Changing an antibody Fv against Plasmodium L-dopachrome isomerase

The target, L-dopachrome isomerase from Plasmodium: MPCCEVITNVNLPDDNVQSTLSQIENAISDVMGKPLGYIMSNYDYQKNLRFGGSNEAYCFVRITSIGGINRSNNSALADQITKLLVSNLNVKSRRIYVEFRDCSAQNFAFSGSLFG

The starting Fv, with VH and VL each numbered sequentially: VH: EVQLQESGPSLVKPSQTLSLTCSVTGDSITRGYWSWIRKFPGNKLEYMGYIDDFGITYYHPSLKSRISITRDTSKNQYYLQLNSVTTEDTATYYCASSNKGVWGAGTTVTVSS VL: DIVLTQSPATLSVTPGDSVSLSCRASQSIYETLHWYQQKSHESPRLLIKYAYTRASGIPSRFSGSGSGTDFTLSINSVETEDFGMYFCQQVRLMPYTFGGGTKLEIK

A model of the two together, with the target as the first chain:
């Protein structure tokens, strides 16, 4: 049940945000084997972000999922998502963090019920 | 390489339950999501539903009252049951790994008296 | 439901010709479209995923393009083994849907 948060100081037109989120969702679905309908994503524009003492273009991506988090999948997603963000947001790859969180089913709820 | 193979009856009488098995080799059904798709006479394809890596299912709304997709992870198999069949359910039934795009060879099921 | 309309229904060509097959969606599906080939008495074979990406083992003469509602499968220099049916599939919104197919046949 992947959730992907993109936190950035890059402001994009709404159509470009939707396209970027769709491409990230496709990458997650392809790599982790999760149906697109399970994937929640958001683009969180924050004007006042800093990395390395600078407010130049920056992205922090967090991917939380029940299952599908492992070294092989994480490596593939980190590569694909970084390339998407460089291309779509003009953020330098050295200013992009991607964090992966493996969540147990008992710590994740949907429609008021736990997955585990 | 992942391979899928359908098995089950080729002839089912109206009002009975159609039961099919998909045997999967080369990958675990606990990874990705696993689908049933049927092809009607005239080449129309219908996505029937899937079972995911947690055993959670999705069904096509038109089939939701009649369809059940289940699995047995110890046998690496998943199953289709379609209740109360009619002649309109005559089709070639495929199992597929939807995220990998690999399909079984298909099994033709005829619903007839 | 998202309707996928494929055209033409039949395309007759000579080996060596280059061709384009169209798939149009009733609403935007971004890039979430797959292309399949199905030859007689065979299972469908994934050619292109997510509009652009060739599946493993697919020859480079196959390519995909498009986004939103208008998608194209291109075959550069058709070979004799390419004749058969071609289907598009969207996986953006449930229920997932397929196009009606294009038959590629020898002239």

All structures, and all judgments of whether a change helped binding, were computed rather than measured.

The first variant combined VH N99E and VL V91I. In these CDR3 loops, Asn99 lay against target Gly33 and Val91 grazed target Leu36. Predicted affinity stayed near that of the parent, the best design so far, so neither change was kept. Glu99 still met Gly33 and the larger Ile91 packed on Leu36, without evident benefit.

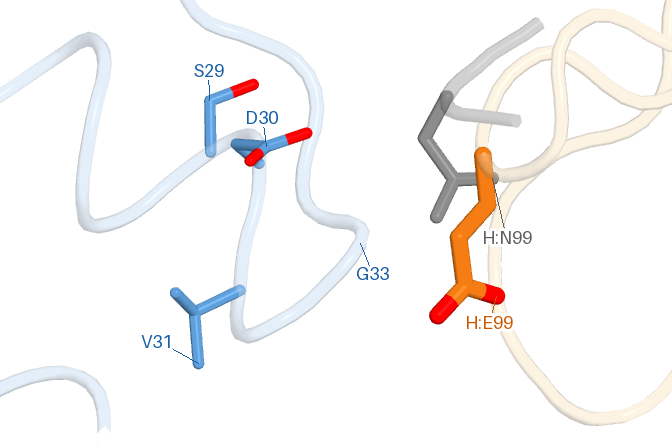
VH N99E near target Asp30 and Gly33, with the old side chain gray, the new one orange and target residues blue. Dashes in these pictures mark polar contacts in a single prediction; some don't hold up in repeat predictions, and the text doesn't count them.

VL E31T and T32S came next, in CDR-L1. Glu31 brushed target Ser19, Ser22, Gln23 and Asn26, while Thr32 rested on target Leu36. The computed effect was neutral, and the parent stayed. Thr31 only skimmed Asn26, and Ser32 exchanged the Leu36 contact for a hydrogen bond to Asn26, perhaps an even trade.

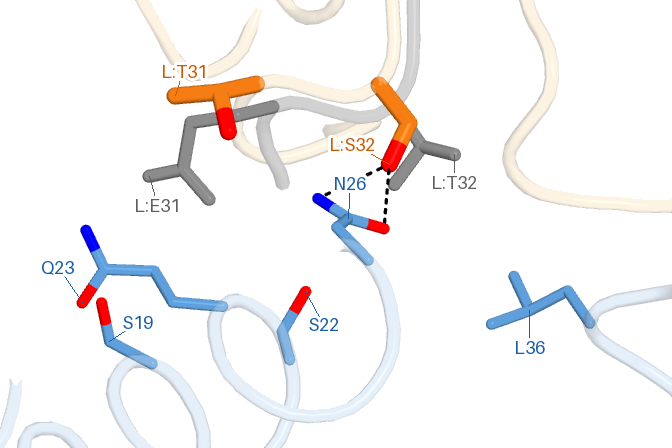
VL E31T and T32S beside target Ser22, Asn26 and Leu36.

VH Y33S replaced a CDR-H1 tyrosine that lay across the target's Gly33, Lys34 and Pro35. This variant was a weaker predicted binder and was dropped. Serine hydrogen-bonded to the Gly33 backbone, and VL Glu31 gained a bond to target Ser22, but these apparently could not replace a broad ring covering the loop.

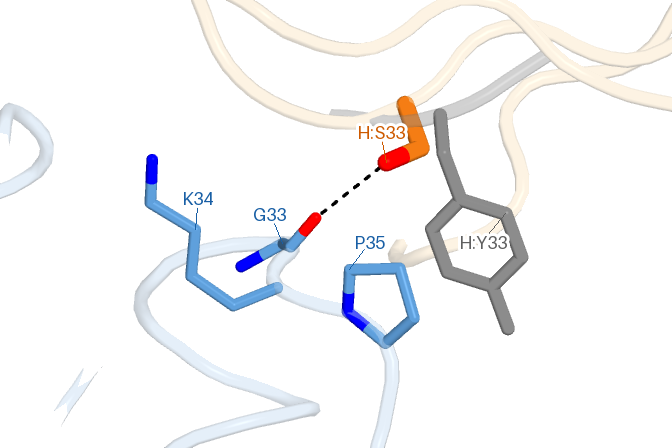
VH Y33S at target Gly33, Lys34 and Pro35.

VH D52G, VH I56Y and VL R92I were made together. Asp52 hydrogen-bonded to and packed against target Tyr38, Ile56 touched target Phe115, and Arg92 formed a salt bridge with target Glu25. The predictions suggested that binding would be severely compromised, and the set was discarded. No reliable binding pose emerged. Removing two polar anchors was a plausible cause, though no single change could be blamed.

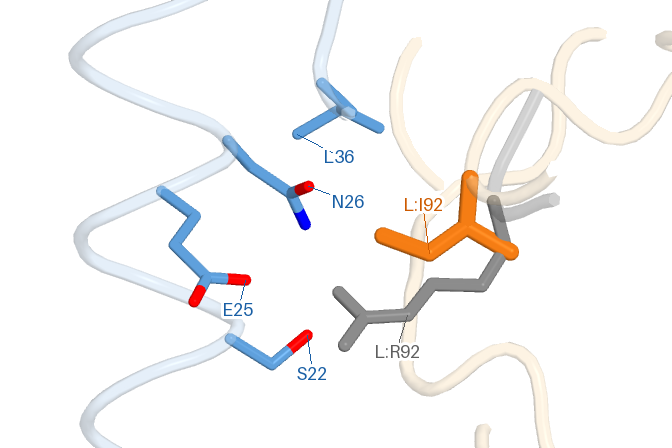
VL R92I, overlaid on the parent's pose, near target Glu25 and Leu36.

VH Y50W enlarged a CDR-H2 residue that packed on target Pro35 and Tyr38 and hydrogen-bonded to the latter. Modelled affinity was essentially retained, and the parent kept its place. Tryptophan held both packing contacts without the hydrogen bond, suggesting that ring surface mattered more than the hydroxyl.

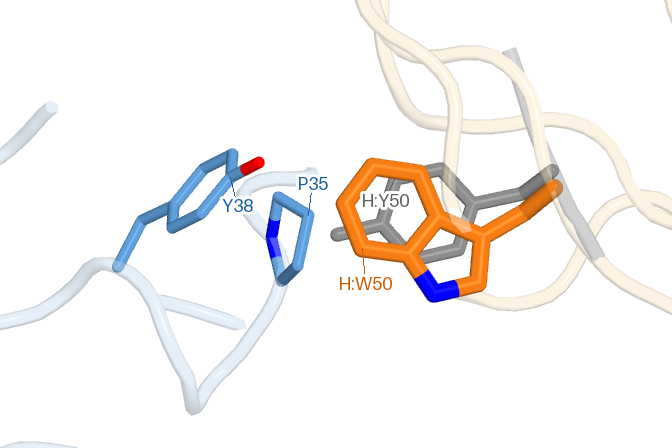
VH Y50W beside target Pro35 and Tyr38.

The next variant carried VH Y33W, VH N99H and VL E31T. Tyr33 covered the target's Gly33 to Pro35 loop, Asn99 touched Gly33, and Glu31 skimmed the helix around target Ser22. The predicted effect was unfavorable, and none was adopted. The complex could not be modelled with confidence. Two larger rings may have crowded Gly33, but their effects were not separated.

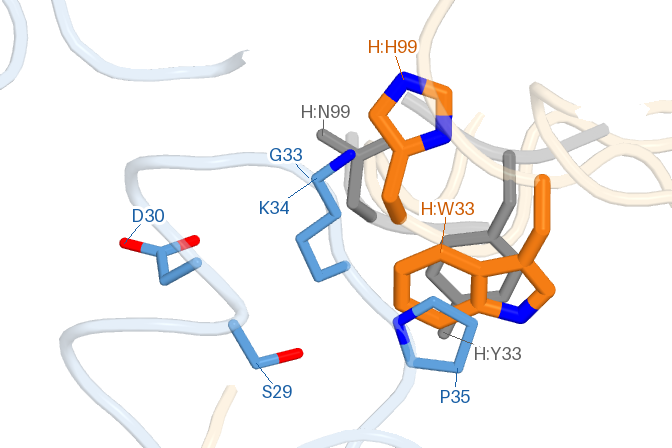
VH Y33W and N99H around target Gly33, Lys34 and Pro35.

VH Y50H returned to the tyrosine contacting target Pro35 and Tyr38. The variant was computed to bind more weakly than the parent and was set aside. Histidine kept Pro35 but lost Tyr38, although VL Val91 now packed on target Leu36. The smaller, more polar ring probably filled this space less well than tyrosine or tryptophan.

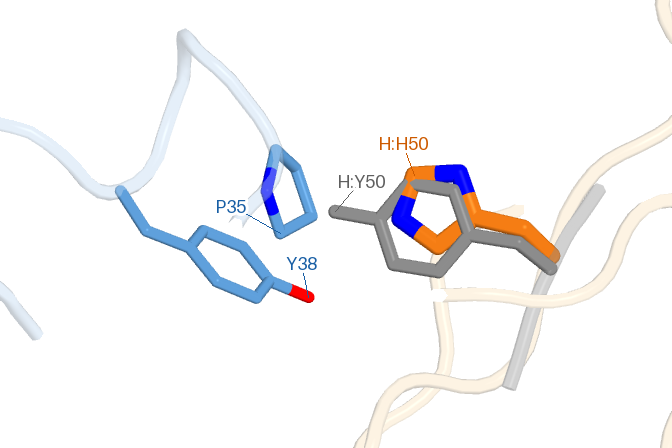
VH Y50H beside target Pro35 and Tyr38.

VH I56R was paired with VL Y50F. Ile56 touched target Phe115, and VL Tyr50, in CDR-L2, lay on target Asn26 and Asp30. Binding was expected to improve, and this became the parent. Both new residues kept the old contacts, while VL framework residue Lys49, already salt-bridged to Asp30, now packed against it too. Arginine's long side chain can lie along an aromatic ring, and the VL hydroxyl seemed dispensable, but neither change could claim the gain alone.

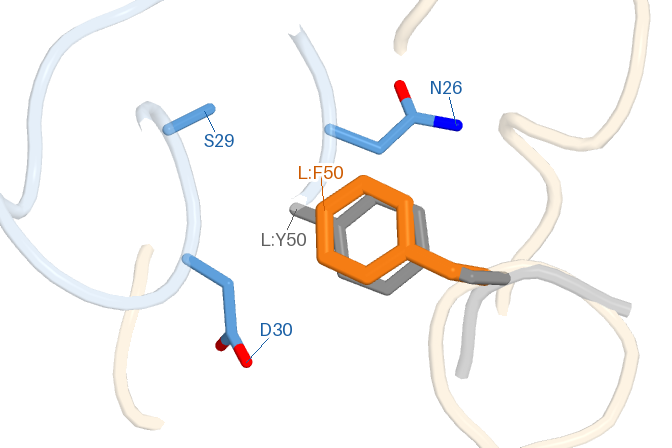
VL Y50F against target Asn26, Ser29 and Asp30.

VL Y96S shrank a CDR-L3 tyrosine that only lightly touched target Pro35 and Leu36. Predicted affinity rose, and the change was carried forward. Ser96 made no lasting target contact. Elsewhere, VL Thr32 gained a hydrogen bond to target Asn26 and VH Tyr50 lost its bond to target Tyr38. Removing the ring may have let the Fv settle differently.

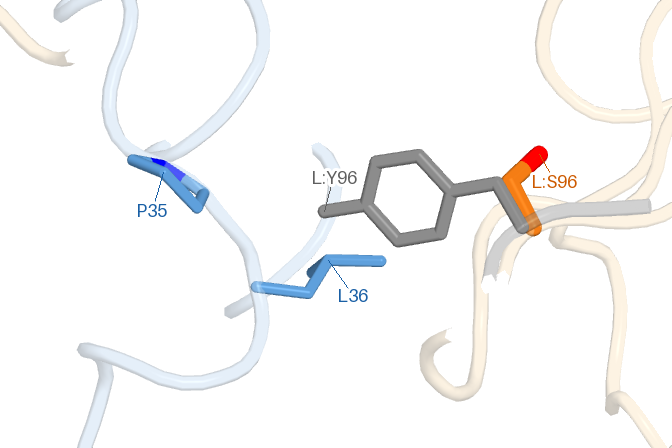
VL Y96S near target Pro35 and Leu36.

VL A55E altered a CDR-L2 alanine with no consistent target contact. The computed effect was strongly unfavorable, so alanine stayed. No dependable pose was found, and the contacts did not explain why. A larger, charged side chain might have disturbed the Fv itself.

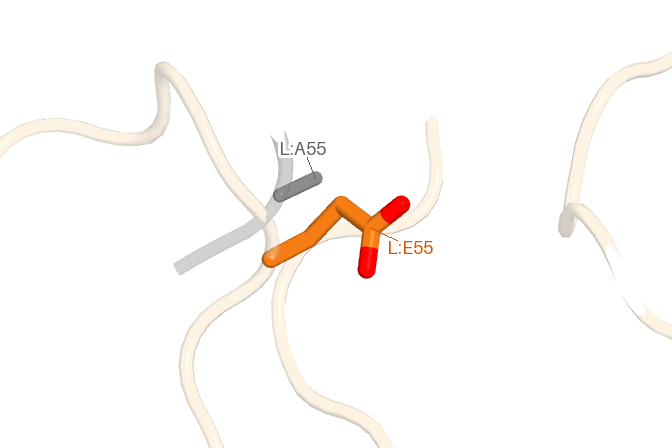
VL A55E, with no target residue close enough to be drawn.

VH F54P replaced a CDR-H2 phenylalanine that rested on target Met1 and Ile66. This variant was a far weaker predicted binder and was rejected. It had no trustworthy pose. Proline removes the aromatic surface and restricts the backbone, and either could have undone this hydrophobic contact.

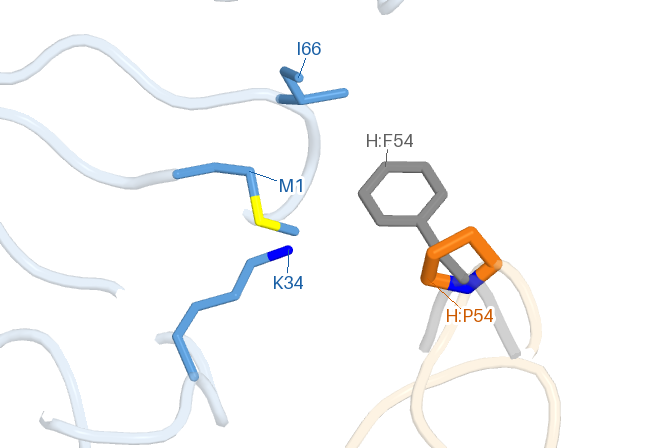
VH F54P, overlaid on the parent's pose, near target Met1, Lys34 and Ile66.

VH Y33M revisited the tyrosine spanning target Gly33, Lys34 and Pro35. Binding was expected to suffer badly, and the parent stood. The Fv could not be placed reliably. Taken with the serine result, this suggested that the loop needed a flat ring, for which a flexible hydrophobic chain was no substitute.

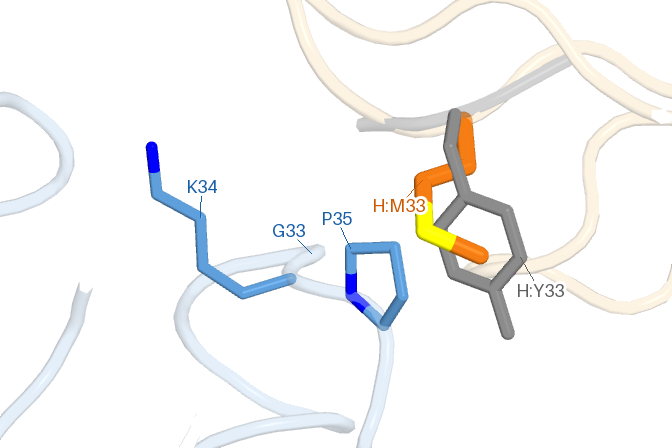
VH Y33M, overlaid on the parent's pose, at target Gly33, Lys34 and Pro35.

VL R92Y changed the CDR-L3 arginine, which by now hydrogen-bonded to target Ser22 as well as pairing with Glu25. Modelled affinity fell sharply, and arginine was retained. No convincing pose remained. Tyrosine cannot supply a positive charge, so the lost salt bridge was the likely cause, consistent with the earlier variant containing R92I.

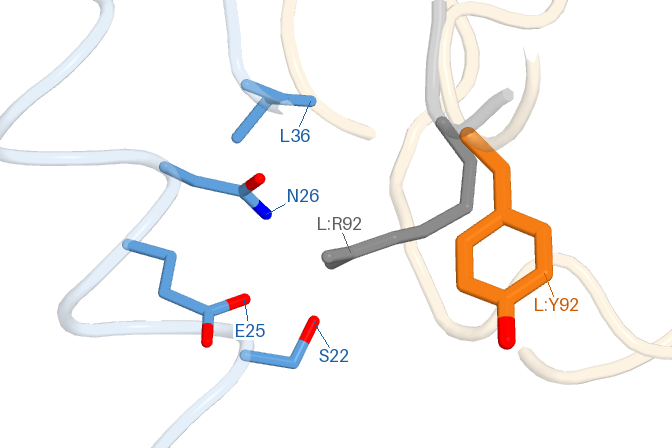
VL R92Y, overlaid on the parent's pose, near target Ser22 and Glu25.

VL T32N was combined with VL F50Y. Thr32 hydrogen-bonded to target Asn26 and touched Leu36, while Phe50 lay on Asn26 and Asp30. The predicted effect was unfavorable, and both were dropped. Asn32 kept the hydrogen bond but lost Leu36, and Tyr50 matched phenylalanine's contacts. Either the more polar residue at 32 or the restored hydroxyl could have been responsible.

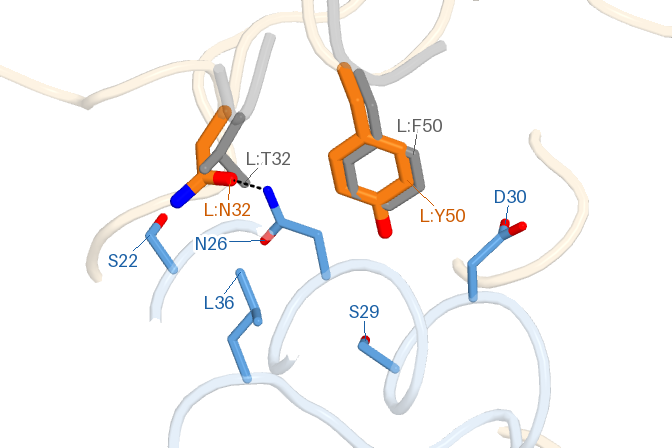
VL T32N and F50Y near target Asn26, Asp30 and Leu36.

VH R56W, VL E31T and VL L93Y followed. Arg56 packed on target Phe115, Glu31 brushed target Asn26 and its neighbors, and Leu93 had no regular target contact. The variant was a stronger predicted binder and became the parent. Trp56 reached target Phe110 as well as Phe115, Thr31 hydrogen-bonded to Asn26, and VL Thr32 added packing there. Tyr93 made no stable contact, and VH Tyr50 lost its packing on target Tyr38. A closer fit at Asn26 or wider aromatic contact may have helped.

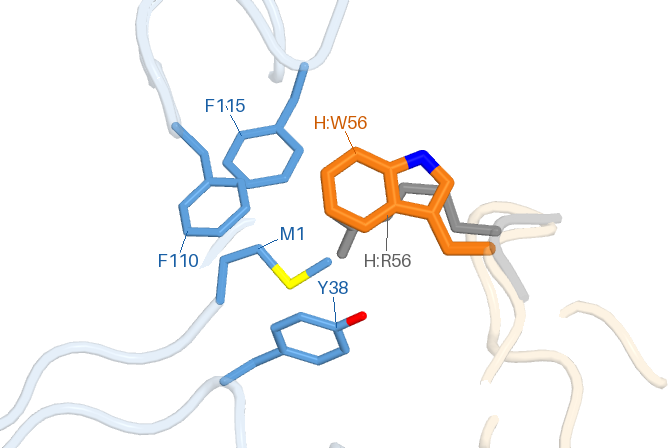
VH R56W near target Phe110 and Phe115.

VH W56R was then tried with VL Y52T. Trp56 lay on target Phe110 and Phe115, while Tyr52 had no persistent target contact. Binding was expected to be about unchanged, so the parent stayed. Arg56 kept only Phe115, and Thr52 likewise stayed off the target. Unless Y52T masked a loss, tryptophan's extra contact was probably not the main source of the preceding gain.

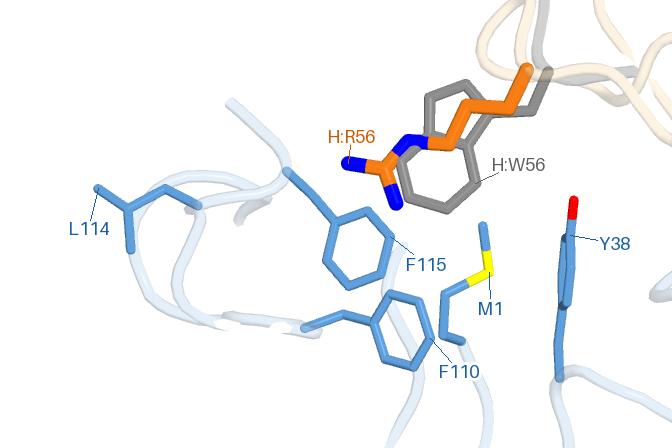
VH W56R near target Phe110 and Phe115.

The best design overall carried VH I56W and VL E31T, Y50F, L93Y and Y96S. It had a confidently modelled interface and was predicted to bind far better than the starting Fv.

Its sequence: VH: EVQLQESGPSLVKPSQTLSLTCSVTGDSITRGYWSWIRKFPGNKLEYMGYIDDFGWTYYHPSLKSRISITRDTSKNQYYLQLNSVTTEDTATYYCASSNKGVWGAGTTVTVSS VL: DIVLTQSPATLSVTPGDSVSLSCRASQSIYTTLHWYQQKSHESPRLLIKFAYTRASGIPSRFSGSGSGTDFTLSINSVETEDFGMYFCQQVRYMPSTFGGGTKLEIK

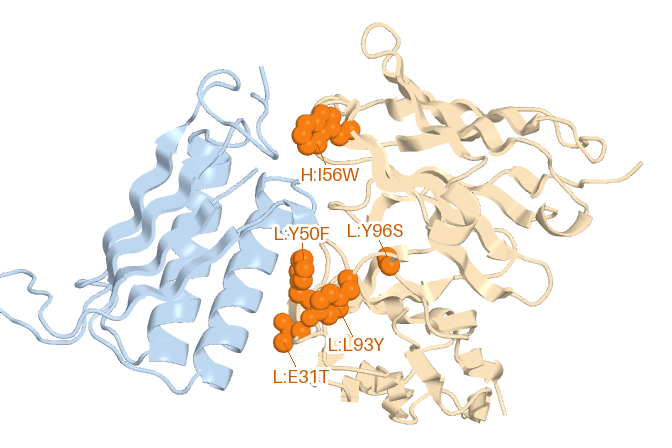
The final complex, with the target pale blue, the binder pale orange and side chains that differ from the start as orange spheres.

The predictions favored aromatic cover for the target's loops: tyrosine at VH 33 over Gly33 to Pro35, phenylalanine at VH 54 on Met1 and Ile66, and tyrosine or tryptophan at VH 50 beside Pro35. At VH 56, either tryptophan or arginine suited target Phe115. VH Asn99 on Gly33 and the salt bridge from VH Asp53 to Lys34 completed this side, though Asp53 was never varied.

Along the target's helix, the favored design paired positive charges with acids, VL Arg92 with Glu25 and VL Lys49 with Asp30. Small polar threonines at VL 31 and 32 hydrogen-bonded to Asn26, VL Phe50 lay over Asn26 and Asp30, and the unvaried VL Tyr30 covered Gln18, Ser19 and Ser22. At VL 96, small serine was preferred to tyrosine.

The predictions argued against removing the ring at VH 33, histidine at VH 50, proline at VH 54, losing the charge at VL 92, and glutamate at VL 55, even though that position lay away from the target.